# Reading an antibody interface with a PIN domain protein

An arginine sits on one helix of the target, with aspartates close by along the same helix, so an antibody meets both kinds of charge in a small space. The target is a PIN domain-containing protein from Alphaproteobacteria, and the binder is an antibody Fv. Every structure and effect described here is a prediction, and none rests on a binding measurement.

Target sequence: MIGLDTNLLVRYILDDDPHWSPIVTRFLDDNLSPERPGYINPVTLAELVWVLRRQPGYDRARLADVIDGLLVSDSLILGEADAVARALSGFRAGTAGFADHLIAELNQAAGAVRTVTLDRAAAKNPPFVPLSQEA

Starting Fv: VH: QVQLVQSGAEVKKPGASVKVSCKASGYLFDLFDIHWVRQAPGQGLEWMGRIETTSGDTKYAPRLQDRVTMTRDTSTSTVYMELSSLRSEDTAVYYCARMGINESAKQYWGQGTTVTVSS VL: DVVMTQSPLSLPVTLGQPASISCKSSQSLVNSEGRTKLNWFQQRPGQSPRRLIYEASNRDSGVPDRFSGSGSGTDFTLKISRVEAEDVGVYYCMQTFDEVYTFGQGTRLEIK

Numbering runs sequentially along each chain and follows no antibody scheme. At the start, heavy-chain CDR-H1 covers target Tyr12 and nearby nonpolar residues, while heavy-chain Asp33 and Glu52 pair with the arginine, Arg62. CDR-H3 reaches the target loops around Asp15 and Tyr58, and the light chain touches target Pro18 and Pro56. Each variant is made from, and compared with, the best design so far, called the parent sequence.

## Heavy-chain p.Asn102Phe

With p.Asn102Phe in CDR-H3, predicted affinity is much lower. The asparagine only grazes target Pro56 and Tyr58, and the variant cannot be placed reliably on the target, so its contacts offer no explanation.

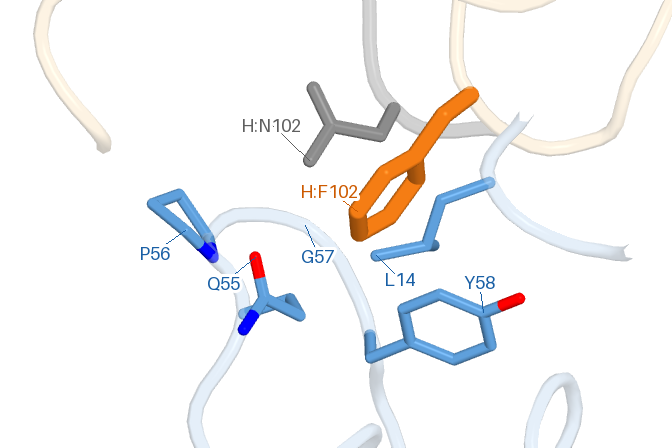
Heavy-chain p.Asn102Phe is shown with the old side chain gray, the new one orange and target residues, including Pro56 and Tyr58, blue. In every panel, a dashed line is a polar contact in that particular model; only those that persist from model to model count as bonds in the text.

## Heavy-chain p.Asn102Ser

The p.Asn102Ser mutation is predicted to weaken binding greatly, again without a dependable model of the complex. A small replacement fares poorly just as a large one does, so bulk alone is an unlikely cause.

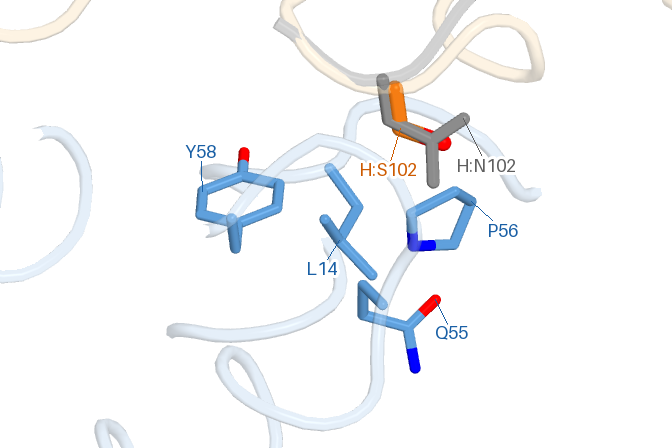
Heavy-chain p.Asn102Ser appears with target Leu14, Gln55, Pro56 and Tyr58.

## Heavy-chain p.Leu28Trp and p.Thr54Asn

Together, p.Leu28Trp and p.Thr54Asn are predicted to be very harmful. Heavy-chain Leu28 in CDR-H1 rests against target Tyr12 and Leu76, and heavy-chain Thr54 in CDR-H2 meets target Asp68. Tryptophan may be too large here, but the variant's placement is uncertain and neither mutation is tested alone.

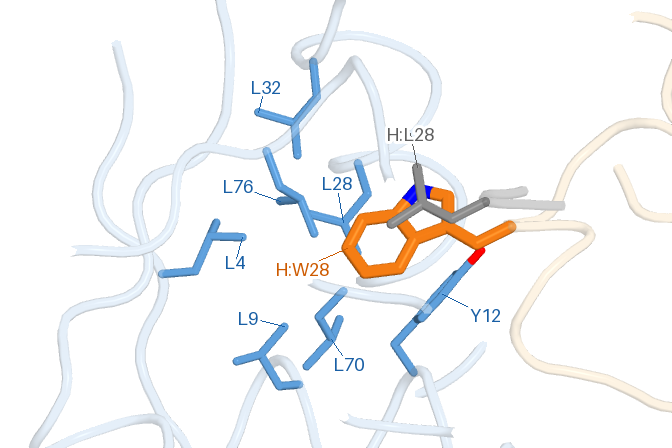
Heavy-chain p.Leu28Trp is drawn with target residues including Tyr12, Leu70 and Leu76.

## Heavy-chain p.Arg98Lys and p.Ile101Asp

Combining p.Arg98Lys and p.Ile101Asp in CDR-H3 lowers predicted affinity sharply. In the parent sequence, still the starting design, heavy-chain Arg98 forms a salt bridge with target Asp15, and heavy-chain Ile101 lies against target Gly57, Tyr58 and Arg62. Altering that bridge or burying a carboxylate could be costly, though no trustworthy arrangement emerges to check either idea.

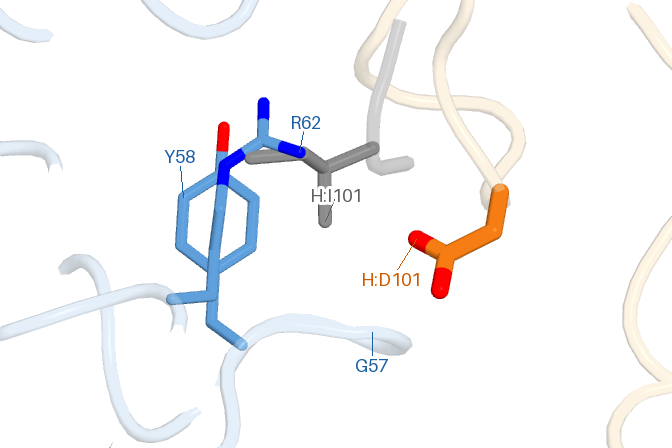
Heavy-chain p.Ile101Asp is shown beside target Gly57, Tyr58 and Arg62.

## Heavy-chain p.Glu52Ile

The CDR-H2 mutation p.Glu52Ile is predicted to strengthen binding greatly, and this variant becomes the parent sequence. Glutamate makes a salt bridge with target Arg62 but also lies near the like-charged target Asp65. Isoleucine simply leans on Arg62, suggesting that nonpolar contact and relief from repulsion outweigh the lost bridge.

Elsewhere, heavy-chain Asn102 gains hydrogen bonds to target Tyr58 and the backbone of target Leu14, while light-chain Ser61 eases away from target Pro18.

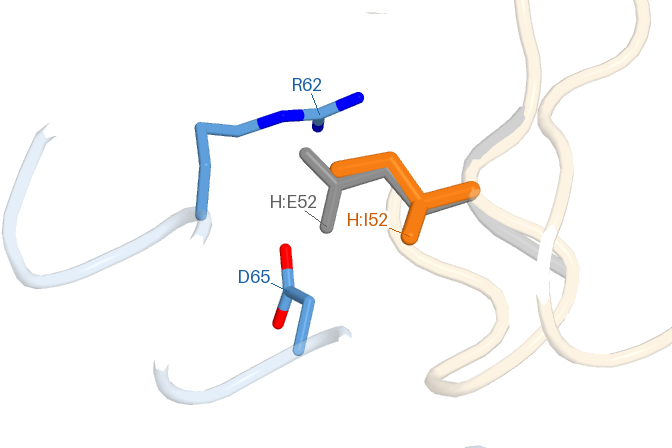
Heavy-chain p.Glu52Ile appears with target Arg62 and Asp65.

## Light-chain p.Ser61Leu

Predicted affinity is lower with p.Ser61Leu in CDR-L2, so serine stays. Leucine makes fuller contact with target Pro18, but heavy-chain Asn102 loses its hydrogen bonds to target Leu14 and Tyr58. The local gain may come at the expense of the wider fit.

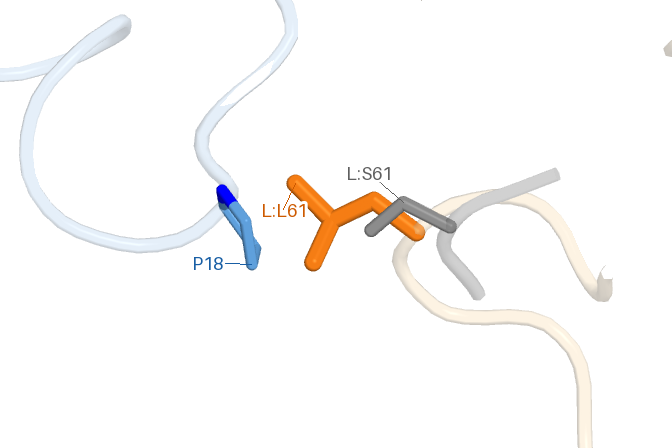
Light-chain p.Ser61Leu is shown next to target Pro18.

## Heavy-chain p.Asp30Thr

In CDR-H1, p.Asp30Thr is predicted to be helpful and is carried forward. Aspartate contacts target Val72. Threonine keeps that contact, settles against target Gly69 and hydrogen-bonds to its backbone, although heavy-chain Thr54 loosens from target Asp68. The benefit may come from the closer fit or from removing a negative charge near an acidic stretch of helix.

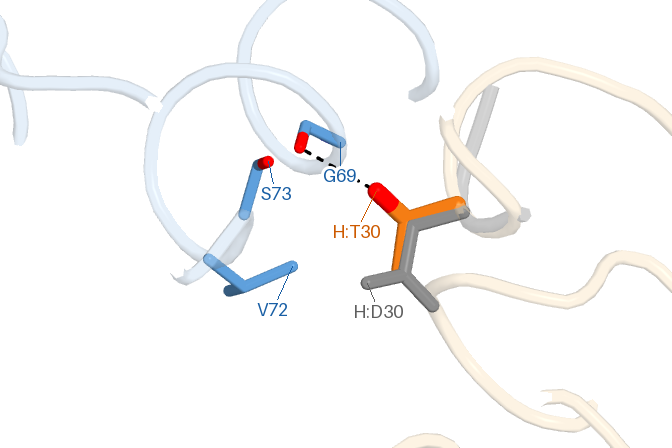
Heavy-chain p.Asp30Thr is drawn with target Gly69, Val72 and Ser73.

## Heavy-chain p.Tyr27Asn

The p.Tyr27Asn variant has much lower predicted affinity. This CDR-H1 tyrosine only brushes target Tyr12 and Asp29, whereas asparagine forms hydrogen bonds with target Tyr12, Leu28, Asp29 and Ser75. However, target Tyr12 loses its hydrogen bond with the heavy-chain Leu28 backbone and its contact with heavy-chain Leu31. The original side chain may therefore help hold the loop in shape.

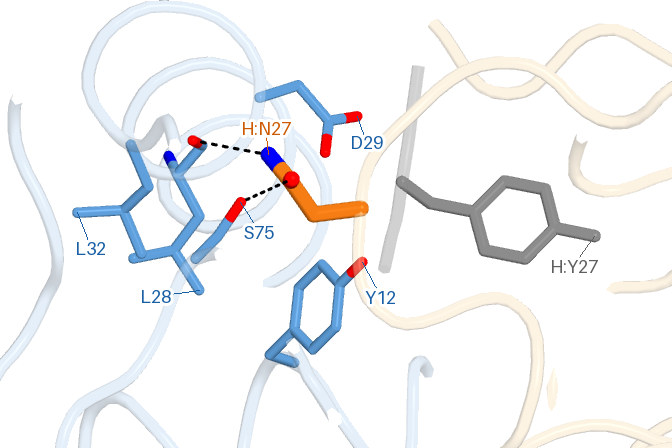
Heavy-chain p.Tyr27Asn appears with target Tyr12, Leu28, Asp29, Leu32 and Ser75.

## Heavy-chain p.Thr30Ser and p.Thr54Gln

Pairing p.Thr30Ser with p.Thr54Gln is predicted to weaken binding. Serine retains only a faint contact with target Gly69, while glutamine reaches target Asp68 and Gly69, hydrogen-bonding to the former. Light-chain Glu33 also loses a hydrogen bond to the target Gly57 backbone. The losses seem to outweigh the gains, but neither mutation can be singled out.

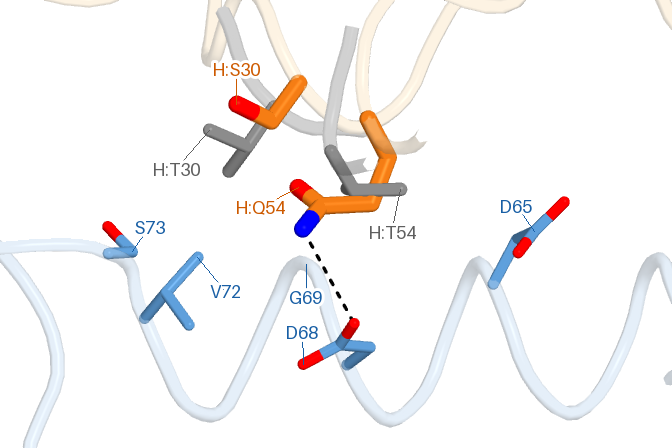
Heavy-chain p.Thr30Ser and p.Thr54Gln are shown with target Asp65, Asp68, Gly69, Val72 and Ser73.

## Heavy-chain p.Lys106Arg

In CDR-H3, p.Lys106Arg is predicted to be harmless but no improvement, and lysine is retained. Both residues make a backbone-to-backbone hydrogen bond with target Asp15. Arginine adds a salt bridge to that residue and touches target Pro22, so a richer set of contacts need not mean a better prediction.

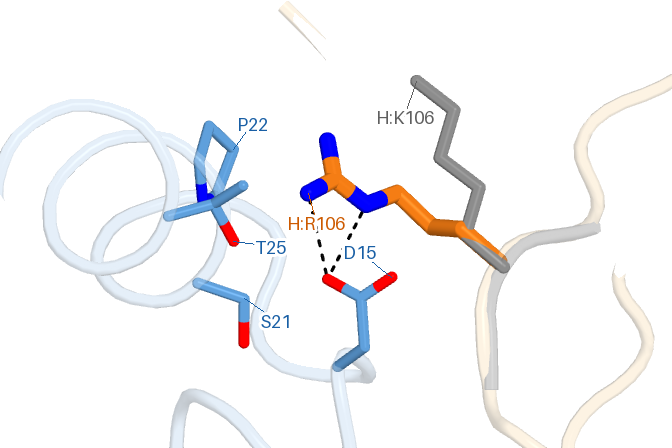
Heavy-chain p.Lys106Arg is drawn with target Asp15, Ser21, Pro22 and Thr25.

## Light-chain p.Ser61Thr

Predicted affinity is about the same with p.Ser61Thr, and the parent sequence stands. Threonine, like serine, only skims target Pro18, as suits a conservative change at the rim of the interface.

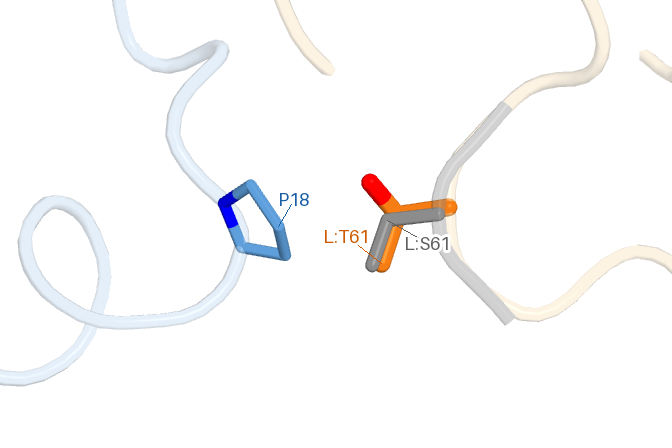
Light-chain p.Ser61Thr appears beside target Pro18.

## Heavy-chain p.Tyr27Asp and light-chain p.Glu33Gln

Heavy-chain p.Tyr27Asp with light-chain p.Glu33Gln is predicted to be very harmful. The tyrosine lies at the edge of target Tyr12 and Asp29, and the CDR-L1 glutamate hydrogen-bonds to the target Gly57 backbone. The variant has no reliable docked position. Its result fits a structural role for heavy-chain Tyr27, though the light-chain mutation may contribute.

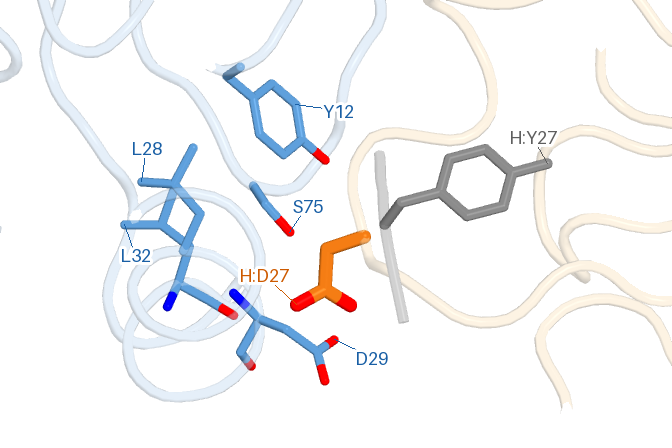
Heavy-chain p.Tyr27Asp, overlaid on the parent's pose, is shown with target residues including Tyr12 and Asp29.

## Heavy-chain p.Leu28Gly and p.Asp33Glu

The CDR-H1 mutations p.Leu28Gly and p.Asp33Glu together give far lower predicted affinity. Glycine keeps the backbone hydrogen bond to target Tyr12 but has no side chain to set against target Tyr12 and Leu76. Glutamate, despite its unchanged charge, loses aspartate's salt bridge with target Arg62. Heavy-chain Ile52 also comes off that arginine, and heavy-chain Tyr108 loses its hydrogen bond to target Asp15. Either mutation could be responsible.

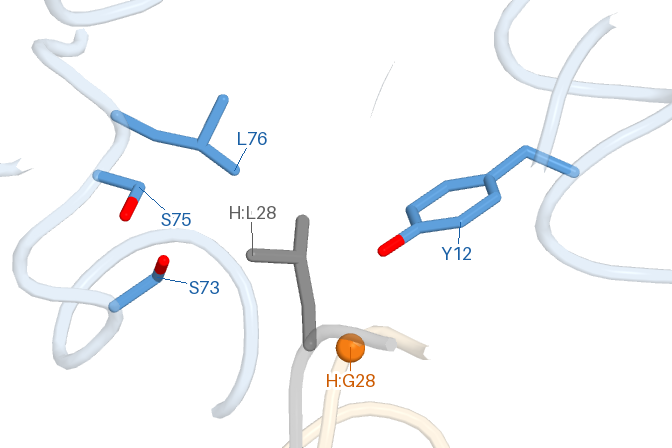
Heavy-chain p.Leu28Gly is drawn with target Tyr12, Ser73, Ser75 and Leu76.

## Heavy-chain p.Leu28Ile and p.Thr54Val

With p.Leu28Ile and p.Thr54Val, predicted affinity is higher, and both enter the parent sequence. Isoleucine preserves leucine's contacts with target Tyr12 and Leu76. Valine replaces threonine's hydroxyl with a methyl group and sits snugly against target Asp65, Asp68 and Gly69, which threonine hardly reaches. That fit is a plausible reason, but the credit belongs to the pair.

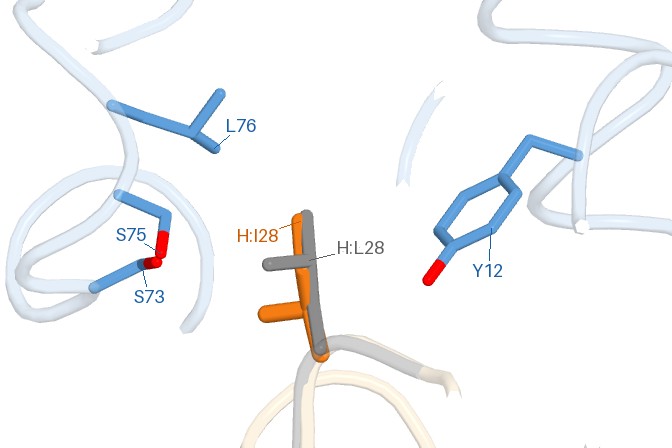
Heavy-chain p.Leu28Ile appears with target Tyr12, Ser73, Ser75 and Leu76.

## Heavy-chain p.Val54Lys

The p.Val54Lys mutation is predicted to weaken binding greatly. Lysine gains a salt bridge with target Asp68 and shifts contact from target Asp65 to Val72. Among other rearrangements, heavy-chain Thr30 stops resting against target Gly69 and Val72. The long side chain may crowd its neighbour off the helix, despite the attractive charge pairing.

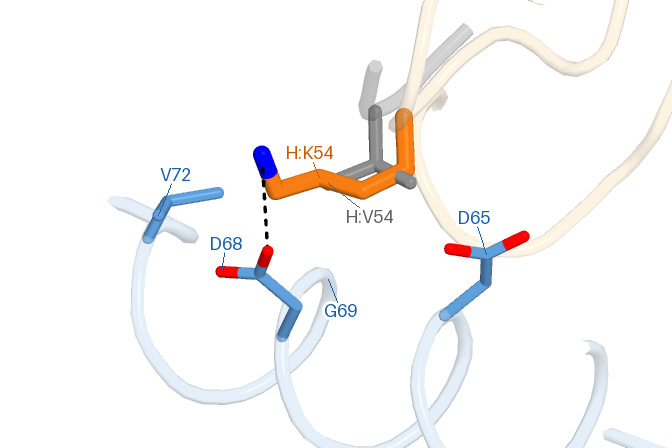
Heavy-chain p.Val54Lys is shown with target Asp65, Asp68, Gly69 and Val72.

## Heavy-chain p.Gly26Ala and p.Thr30Gln

Together, p.Gly26Ala and p.Thr30Gln leave predicted affinity essentially unchanged, and neither is kept. Alanine, like glycine, makes only glancing contact with target Thr25 and Asp29. Glutamine still meets target Val72 but lacks threonine's hydrogen bond to target Gly69, which suggests that this bond is dispensable here.

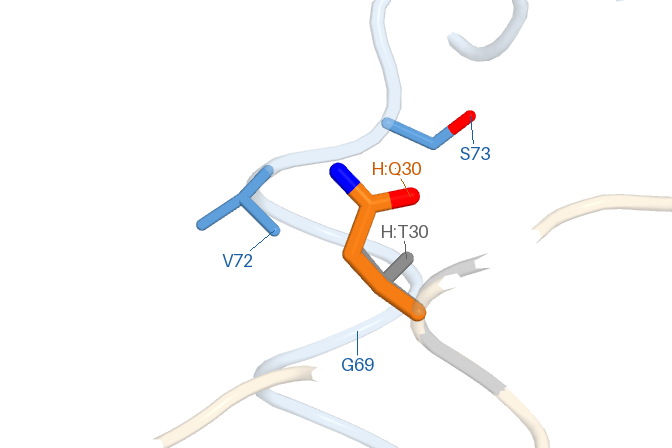
Heavy-chain p.Thr30Gln is drawn with target Gly69, Val72 and Ser73.

## Heavy-chain p.Asn102Ser in the current parent sequence

This time p.Asn102Ser is predicted to be harmless, though without a gain it is not adopted. Serine trades asparagine's contacts with target Leu14 and Tyr58 for a hydrogen bond to the target Pro56 backbone, and heavy-chain Ser104 loses its hold on target Asp16. The same mutation is predicted to be very harmful in the starting design, so improvements elsewhere may have made this loop more tolerant.

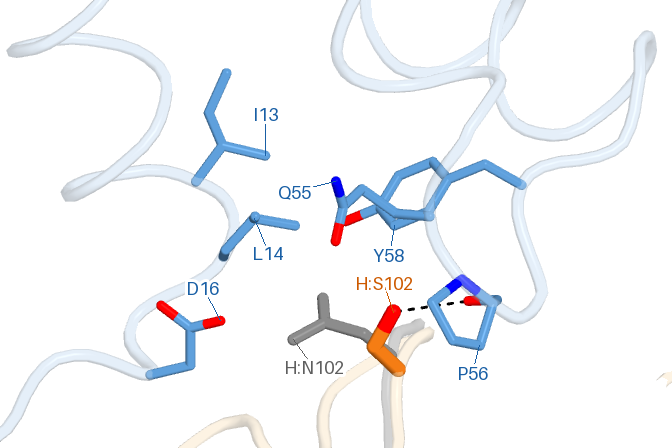
Heavy-chain p.Asn102Ser appears with target residues including Leu14, Asp16, Pro56 and Tyr58.

## The best design

The best design carries heavy-chain p.Leu28Ile, p.Asp30Thr, p.Glu52Ile and p.Thr54Val. Its predicted affinity is much higher than that of the start, and its interface is modelled with confidence.

Final Fv: VH: QVQLVQSGAEVKKPGASVKVSCKASGYIFTLFDIHWVRQAPGQGLEWMGRIITVSGDTKYAPRLQDRVTMTRDTSTSTVYMELSSLRSEDTAVYYCARMGINESAKQYWGQGTTVTVSS VL: DVVMTQSPLSLPVTLGQPASISCKSSQSLVNSEGRTKLNWFQQRPGQSPRRLIYEASNRDSGVPDRFSGSGSGTDFTLKISRVEAEDVGVYYCMQTFDEVYTFGQGTRLEIK

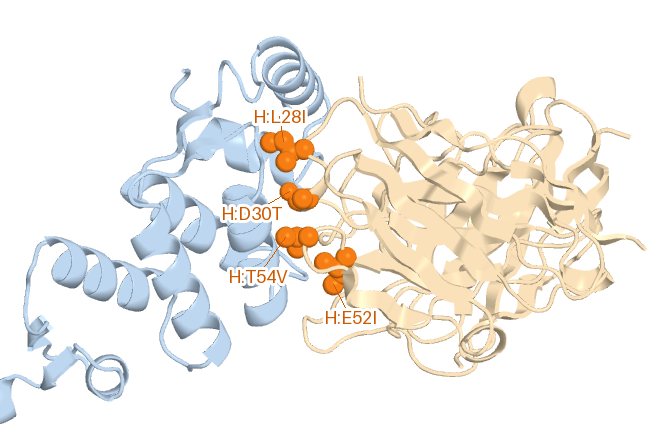
The whole final complex shows the target in pale blue, the binder in pale orange and the mutated side chains as orange spheres.

## What this target wants from a binder

The predictions favor an interface carried mainly by the heavy chain. Along the target helix from Arg62 to Val72, they favor compact, uncharged side chains: heavy-chain Ile52, Val54 and Thr30, with some latitude at position 30. Around target Tyr12, Ile13, Leu70 and Leu76, the preferred model places aliphatic residues at heavy-chain positions 28 and 31 and phenylalanine at 32, with tyrosine retained at 27.

Heavy-chain Asp33 and Arg98 supply the salt bridges, to target Arg62 and Asp15 respectively. Beside target Tyr58, heavy-chain Ile101 provides nonpolar contact, and asparagine is the safest residue tried at heavy-chain position 102. Light-chain position 61 does best when small and polar.

The predictions disfavor glutamate at heavy-chain position 52 and lysine at 54, even though each makes a salt bridge. On the weaker evidence of paired mutations, they also disfavor glycine or tryptophan at heavy-chain position 28, glutamate at 33 and aspartate at 101. A new contact is best judged alongside what it displaces.